Engineer: What is the target, and where does the binder sit?

Analyst: It is a carrier domain-containing protein from Pseudomonadota. The nanobody sits where a loop runs into a helix, on a patch mixing acidic and hydrophobic side chains. Every structure and binding outcome here is a prediction, with no measured affinity behind it.

Engineer: The target sequence is: MSSTAQPPIPASGDASEQSPIEKELAVLLVNALNLEVAPEDIVPTDPLYGEGLGLDSIDILEVALEVSRRYGFQLRSDDERNQQIFQSLRTLATHVAEHRVAT

The starting nanobody is: QVQLVESGGGLVQAGGSLRLSCAASGITSSIAAMGWYRQAPGKERELVAGISLLRGSTYYADSVKGRFTISRDNAKNTVYLQMNSLKPEDTAVYYCAAESKAGLYDFYWGQGTQVTVSS

Backbone model:
């Protein structure tokens, strides 16, 4: 058992490189929303909503439910906090890393 | 420039049903999602149900799951809320909301329609 260590953090500021948790969340996004983009093609710092992936607030609520179920903590429906959390794949991953329940 | 017109509210006995309609007009190609919020006197406005117009994702508040159904008619730019098994706690003004593609939580709002559920 050699590699249950926390996933390596990508080089700071590398917008194109997904960390291990970002890869997990990219797959979650694509599957939950049936997106047509490949998970590996999601740029971690690109906006999820608006001009980026074009997610709307209902899409984000669906993802929030799946993240809560998968990682064992509750994302609130508070619009202000969700706008910050779901800004990008990276901001979502940071929030998940800070709050996930250890199993 | 999107206008939303709600209809279908009214007075109904507990256990009854109502169907709300929200017709969108104006630049409707700019709408990403539509939904229903409600506000009872002295309470904050809460999201009841929503639907993504592009992806079809749906959301329901826990208090209405299994009783309310949101649906859409793309040909008429209209979204419906079928409300079954109504309870006095569902009494509120129901507002249609449309989210612009321009930004997250950038909403247009209808004027609201009253739903009153008597016991």
């Amino acid at each position: 058992m050699s590699s249950t260590a926390q996933p390596p953090i990508p080089a700071s500021g590398d917008a194109s490189e997904q960390s291990p948790i970002e890869k997990e969340l990219a797959v979650l996004l694509v599957n939950a929303l049936n997106l047509e983009v490949a998970p590996e093609d999601i740029v971690p710092t690109d906006p999820l909503y608006g001009e980026g992936l074009g997610l709307d607030s209902i899409d984000i609520l669906e993802v929030a439910l799946e993240v809560s179920r998968r990682y064992g903590f509750q994302l609130r429906s508070d619009d202000e906090r969700n706008q910050q959390i779901f800004q990008s794949l990276r901001t979502l991953a940071t929030h998940v890393a800070e709050h996930r329940v250890a199993t | 420039q999107v206008q939303l017109v709600e209809s279908g509210g009214g007075l109904v006995q507990a256990g009854g049903s109502l169907r709300l309609s929200c017709a969108a007009s104006g630049i409707t190609s700019s709408i990403a999602a539509m939904g229903w919020y409600r506000q009872a006197p002295g309470k904050e406005r809460e999201l009841v149900a929503g639907i993504s117009l592009l992806r079809g994702s749906t959301y329901y508040a826990d208090s209405v799951k299994g009783r309310f159904t949101i649906s859409r008619d793309n040909a008429k730019n209209t979204v419906y809320l079928q409300m079954n098994s109504l309870k006095p706690e569902d009494t509120a003004v129901y507002y249609c909301a449309a989210e612009s593609k321009a930004g997250l939580y950038d909403f247009y709002w209808g004027q609201g329609t009253q739903v009153t559920v008597s016991s």

Numbering runs sequentially along each chain, not by an antibody scheme. Step one mutates binder Ser57 to Thr, Tyr59 to Phe and Leu104 to Lys. What do the originals touch?

Analyst: On the target, the serine hydrogen-bonds to Asp59 and Glu62, the tyrosine rests on Ile58 and Leu61, and the leucine nestles among Tyr49, Asp56, Ser57, Ile60 and Gln83. The variant ranks lower than the start, which stays the reference, our best design so far. Lysine keeps only Tyr49, phenylalanine only Leu61, and threonine loses the Glu62 hydrogen bond. A charge may suit the leucine's partly hydrophobic niche poorly.

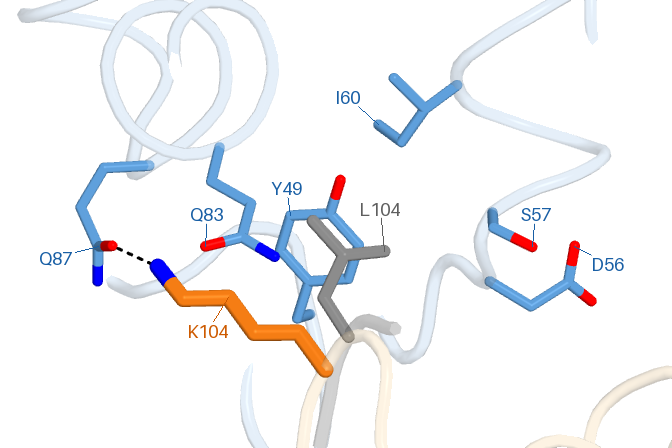
Binder Leu104 to Lys near target Tyr49, Ile60 and Gln83, with the old side chain gray, the new one orange and target residues blue. Only one of the repeated predictions is pictured each time, with dashes for its possible hydrogen bonds; the text goes by what most predictions agree on, which may be fewer bonds.

Engineer: What about Arg55 to Pro, Tyr59 to Leu and Tyr105 to Asn?

Analyst: Binder Arg55 touches target Leu35, bonds to the Leu53 and Gly54 backbone, and forms a salt bridge with Asp59. Tyr59 covers target Ile58 and Leu61; Tyr105 lies against target Ser57, Asp79 and Gln83. Computed binding goes far down, leaving no reliable pose. Shrinking three large contact residues probably removes too much.

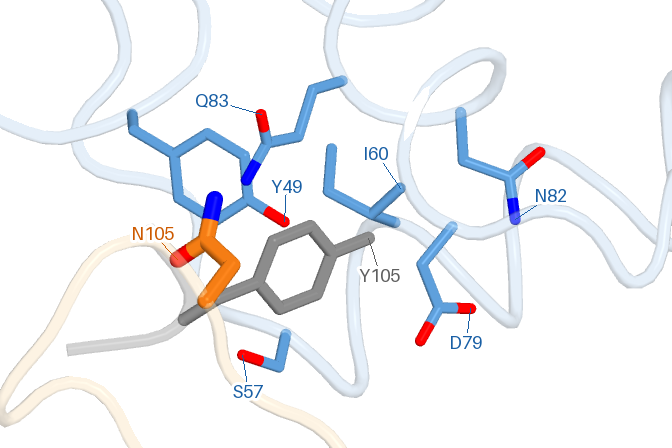
Binder Tyr105 to Asn near target Ser57, Asp79 and Gln83.

Engineer: And Ser57 to Arg with Tyr105 to Asn?

Analyst: The serine bonds to target Asp59 and Glu62, while the tyrosine spans target Ser57, Asp79 and Gln83. This pair is predicted to bind worse. Arginine gains a salt bridge to target Asp59, a bond to the Ala32 backbone and contact with Leu33 and Ile58, but asparagine only grazes target Ser57. Losing the ring may outweigh those gains.

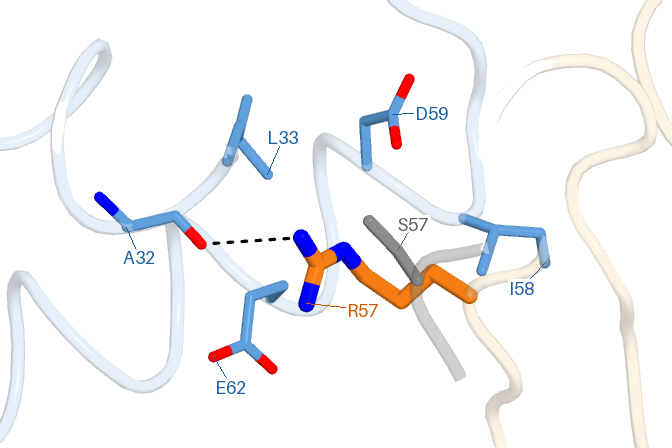
Binder Ser57 to Arg near target Ala32, Leu33, Ile58 and Asp59.

Engineer: Suppose we take Glu99 to His and Tyr105 to Gly, both in CDR3.

Analyst: Despite sitting near the like-charged target Asp56, the glutamate hydrogen-bonds to the backbone and side chain of target Ser57, which the tyrosine also touches. The result ranks far worse and cannot be placed with confidence. Any relief of repulsion seems small beside the loss of those bonds and the ring.

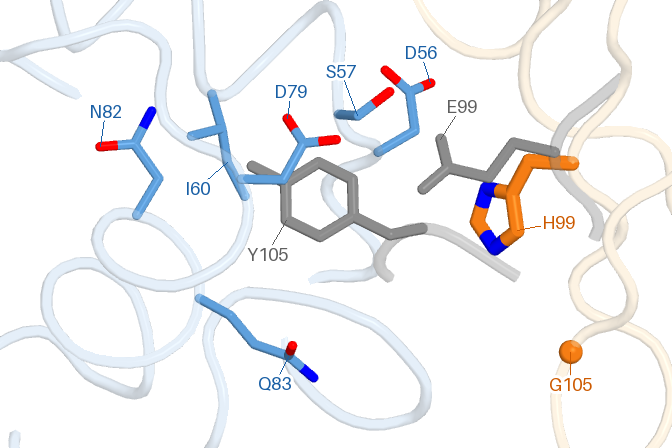
Binder Glu99 to His and Tyr105 to Gly, laid onto the earlier pose near target Asp56, Ser57 and Gln83.

Engineer: How do Ala33 to Ser and Arg55 to Tyr fare?

Analyst: The CDR1 alanine touches target Asp56; the CDR2 arginine holds the target loop and Asp59. The variant is predicted to bind far better and becomes the reference. Serine keeps the Asp56 contact. Tyrosine lies against target Leu35, Leu55 and Asp59 and bonds to the Leu53 backbone. Binder Ser52 also gains a hydrogen bond to target Asp59, and Tyr105 one to target Asn82. A ring plausibly suits these leucines better than a charge, though Ser33 may contribute.

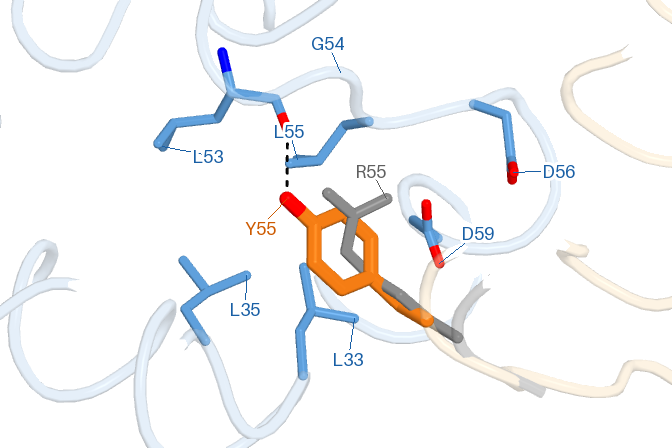
Binder Arg55 to Tyr near target Leu35, Leu53, Leu55 and Asp59.

Engineer: From there, Ser33 to Val and Leu104 to Phe?

Analyst: Ser33 meets target Asp56. Leu104 fills its niche by target Tyr49 and Ile60, its backbone now bonding to Gln83. The pair ranks far lower, without a dependable pose. Both replacements are bulkier, so crowding is a possible cause.

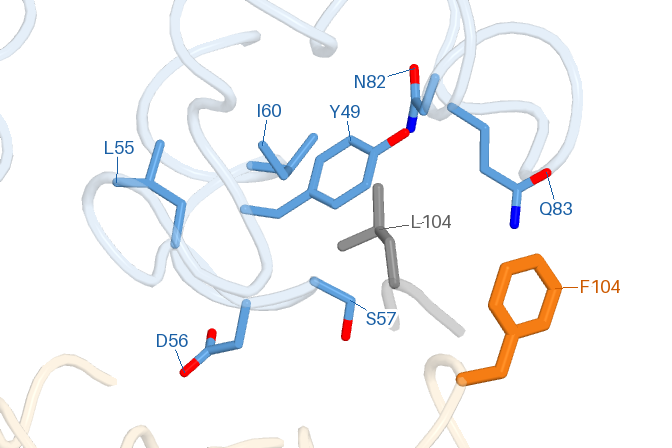
Binder Leu104 to Phe, laid onto the earlier pose near target Tyr49, Ile60 and Gln83.

Engineer: Next come Tyr55 to Arg and Tyr105 to Phe.

Analyst: The first tyrosine covers target Leu35, Leu55 and Asp59; the second bonds to target Asn82. Computed binding drops sharply. Arginine recovers its salt bridge but misses target Leu55, and binder Ser52 loses its bond to target Asp59. Phenylalanine keeps the packing but lacks a hydroxyl for Asn82. Either mutation could be responsible.

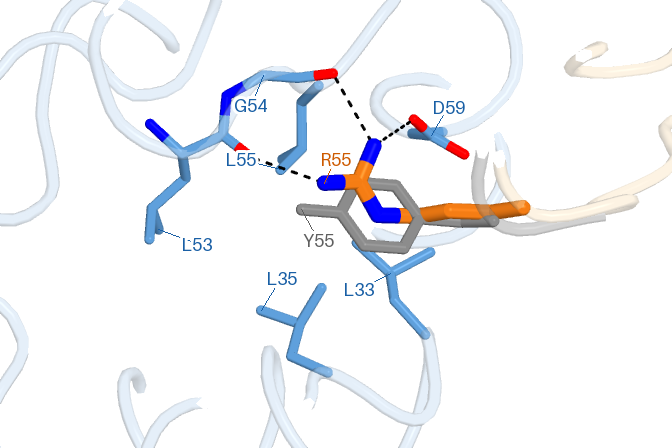
Binder Tyr55 to Arg near target Leu35, Gly54, Leu55 and Asp59.

Engineer: What happens with Ser52 to Asn, Glu99 to Leu and Tyr105 to Ser?

Analyst: Ser52 bonds to target Asp56 and Asp59, Glu99 to target Ser57, and Tyr105 to target Asn82. These are predicted to be very harmful together, and the pose becomes uncertain. Leucine's side chain cannot hydrogen-bond and serine cannot replace a ring, which probably undermines CDR3.

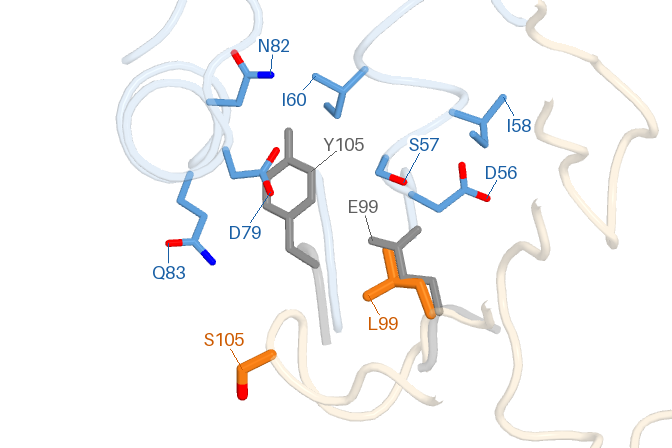
Binder Glu99 to Leu and Tyr105 to Ser, laid onto the earlier pose near target Ser57, Asn82 and Gln83.

Engineer: And Gly50 to Thr, Leu53 to Arg and Phe107 to Leu?

Analyst: These binder residues only brush target Ile58, Asp56 and Ser57, respectively. The variant ranks far worse, with no trustworthy placement. Such faint contacts don't explain that; the positions may support the binder's loop shapes.

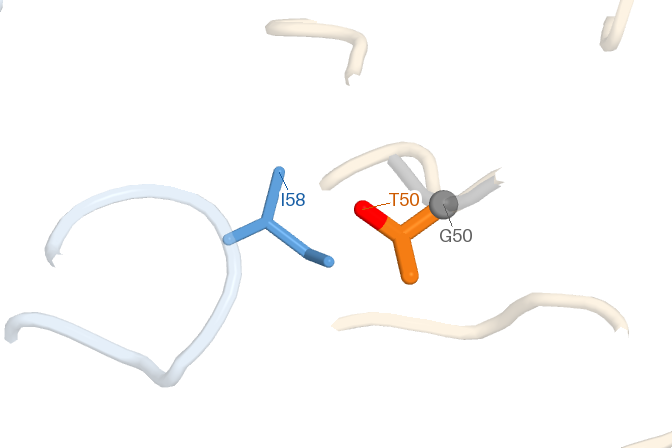
Binder Gly50 to Thr, laid onto the earlier pose near target Ile58.

Engineer: How about Ile51 to Leu, Leu54 to Arg and Ser57 to Thr?

Analyst: Ile51 grazes target Ile58, and Leu54 skims target Leu53 and Gly54. Binder Ser57 touches target Ile58 and bonds to Asp59. Computed binding goes up, so all three enter the reference. Arginine bonds to the target's Leu53 backbone, and threonine keeps the Asp59 bond while adding target Leu33 and Glu62. Leu51 stays peripheral, and Tyr55 loses contact with target Asp59. The added contacts may explain the gain, but Thr57 also appeared in the lower-ranked first step, so its own effect is unclear.

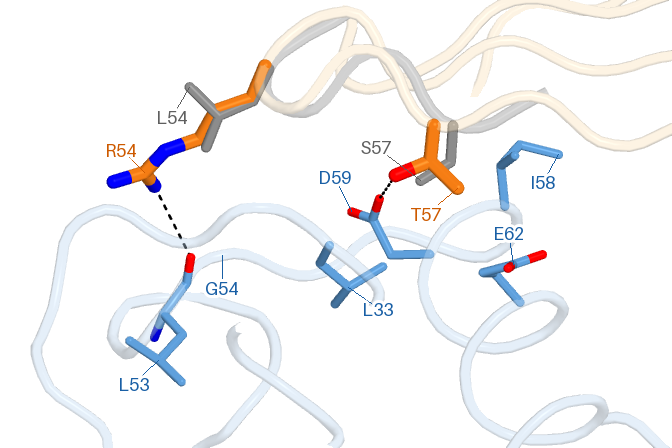
Binder Ser57 to Thr and Leu54 to Arg near target Leu33, Leu53, Asp59 and Glu62.

Engineer: Then Ser33 to Asn with Leu51 to Met?

Analyst: The serine sits against target Asp56, and the leucine hardly reaches target Ile58. This design is predicted to bind far worse. Yet asparagine bonds to target Asp56 and Ser57 and touches Ile58, while methionine remains marginal. The contacts don't account for the drop, though strain from a larger residue at position 33 would fit the valine result too.

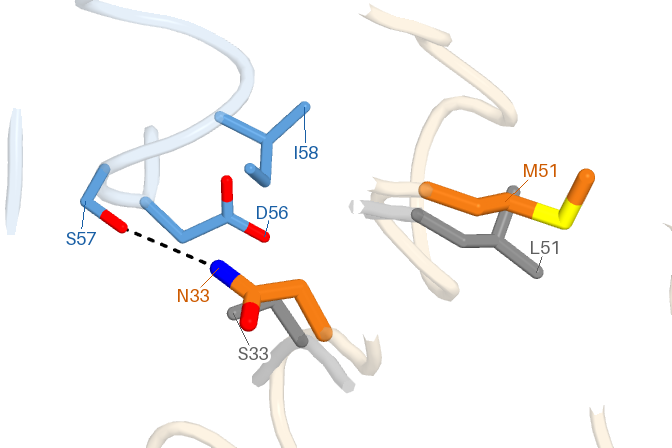
Binder Ser33 to Asn and Leu51 to Met near target Asp56, Ser57 and Ile58.

Engineer: What do Thr28 to Ile and Phe107 to Tyr do?

Analyst: Thr28 has no lasting target contact, and Phe107 brushes target Ser57. The pair is predicted to be harmless, ranking about level, and the reference stays. Isoleucine makes no stable contact either. The new hydroxyl bonds to target Ser57, perhaps only replacing a bond to water.

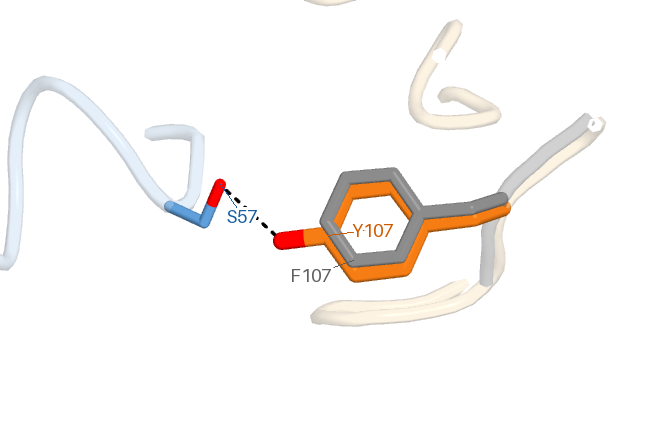
Binder Phe107 to Tyr near target Ser57.

Engineer: And Phe107 to Tyr alongside Ser52 to Gly and Thr58 to Ile?

Analyst: Phe107 skims target Ser57, Ser52 bonds to target Asp56 and Asp59, and Thr58 lightly meets target Ile58 and Glu62. This combination ranks higher and becomes the reference. Tyrosine again bonds to target Ser57, but glycine gives up both aspartate bonds and isoleucine scarcely touches the target. Since Tyr107 brought no clear gain before, the CDR2 mutations may matter, perhaps by letting that loop settle differently.

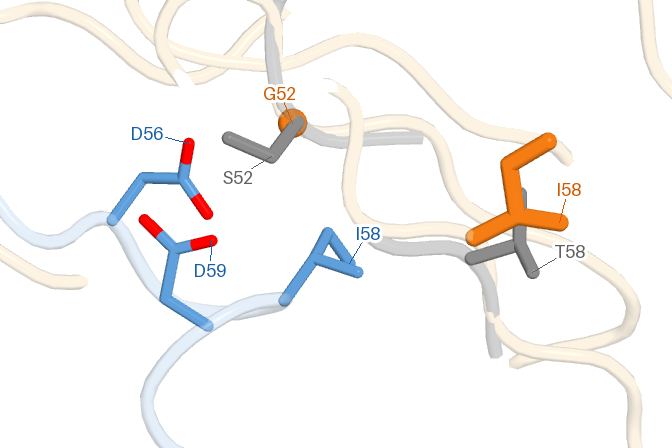
Binder Ser52 to Gly and Thr58 to Ile near target Asp56, Ile58 and Asp59.

Engineer: Now Ala32 to Ile and Tyr59 to Arg?

Analyst: The alanine grazes target Asp56, and the tyrosine lies across target Leu61 and Leu65. Computed binding goes down. Arginine retains both leucines and adds target Ile58 and a salt bridge to Glu62, while isoleucine presses against target Asp56. Covering an aspartate with a hydrophobic group, or leucines with a charged one, may cost more than the bridge returns.

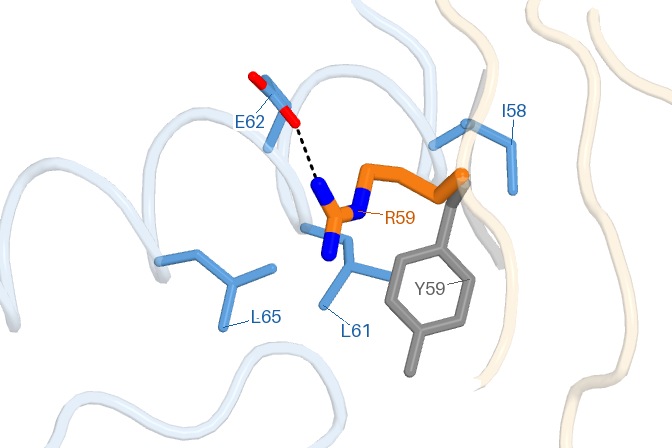
Binder Tyr59 to Arg near target Ile58, Leu61, Glu62 and Leu65.

Engineer: What of Tyr55 to Ser, Tyr105 to Leu and Tyr107 to Val?

Analyst: Tyr55 covers target Leu35, Leu53 and Leu55, while Tyr105 and Tyr107 bond to target Asn82 and Ser57, respectively. The variant ranks far lower, with no well-defined pose. Removing three rings and their hydroxyls likely weakens both loops' grip.

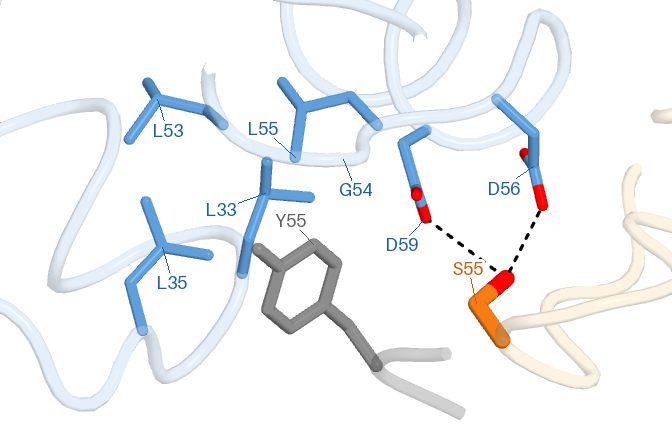
Binder Tyr55 to Ser near target Leu35, Leu53 and Leu55.

Engineer: And Gly52 to Ala with Leu53 to Val?

Analyst: Both binder residues lightly touch target Asp56, and the glycine also skims target Ile58. These are predicted to be harmful together. Alanine now rests on that isoleucine, valine remains peripheral, and Arg54 gains a salt bridge to target Glu36. The contacts don't explain the loss; altered loop shape might.

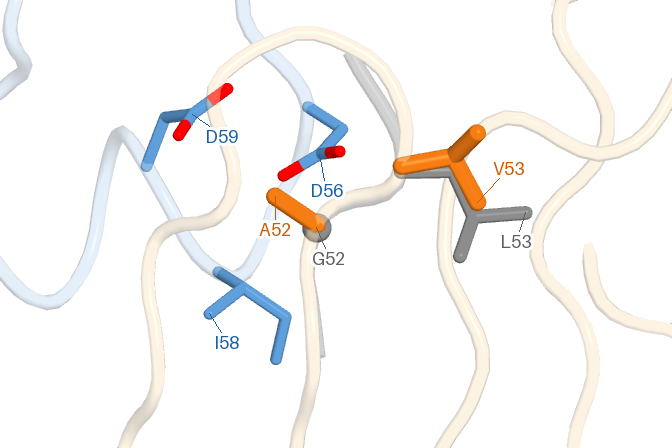
Binder Gly52 to Ala and Leu53 to Val near target Asp56, Ile58 and Asp59.

Engineer: How do Tyr55 to Ile, Glu99 to Met and Tyr105 to Lys compare?

Analyst: Tyr55 bonds to the target's Leu53 backbone, Glu99 to target Ser57, and Tyr105 to target Asn82. Computed binding falls steeply, and no pose is convincing. Losing those bonds and two rings is the likely reason, though the individual costs can't be separated.

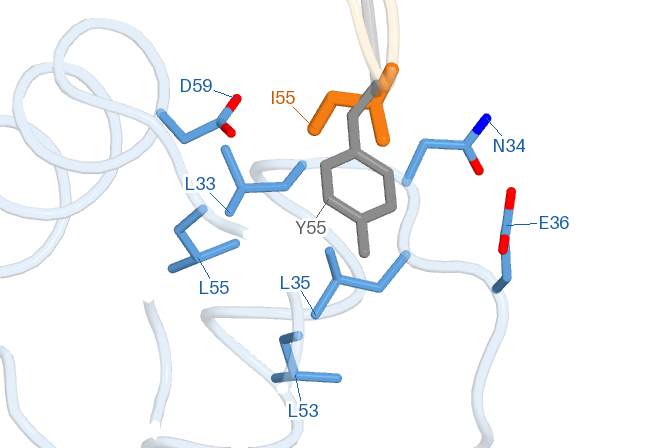
Binder Tyr55 to Ile, laid onto the earlier pose near target Leu35, Leu53 and Leu55.

Engineer: Which design comes out best overall?

Analyst: The one carrying Ser33, Leu51, Gly52, Arg54, Tyr55, Thr57, Ile58 and Tyr107. It is predicted to bind far better than the start, with a confidently modelled interface.

Its sequence is: QVQLVESGGGLVQAGGSLRLSCAASGITSSIASMGWYRQAPGKERELVAGLGLRYGTIYYADSVKGRFTISRDNAKNTVYLQMNSLKPEDTAVYYCAAESKAGLYDYYWGQGTQVTVSS

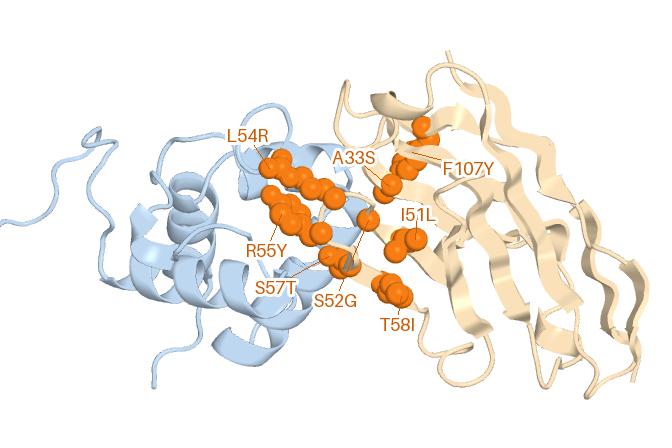
The final complex, with the target pale blue, the binder pale orange and side chains that differ from the start as orange spheres.

Engineer: So what does this target want from a binder?

Analyst: In CDR2, the predictions favor Tyr55 over the target's loop leucines, Arg54 bonding to that loop's backbone, a small hydroxyl residue at 57 for target Asp59, and Tyr59 over target Leu61 and Leu65. In CDR3, they favor Glu99 bonding to target Ser57, Leu104 beside target Tyr49 and Ile60, and Tyr105 reaching target Asn82; Tyr107 looks optional. Binder positions 33 and 52 seem best kept small.

They disfavor stripping out the tyrosines, replacing Glu99 merely because it sits near an aspartate, and trading hydrophobic cover for salt bridges on this acidic surface. Because the mutations came in groups, these preferences remain inferences.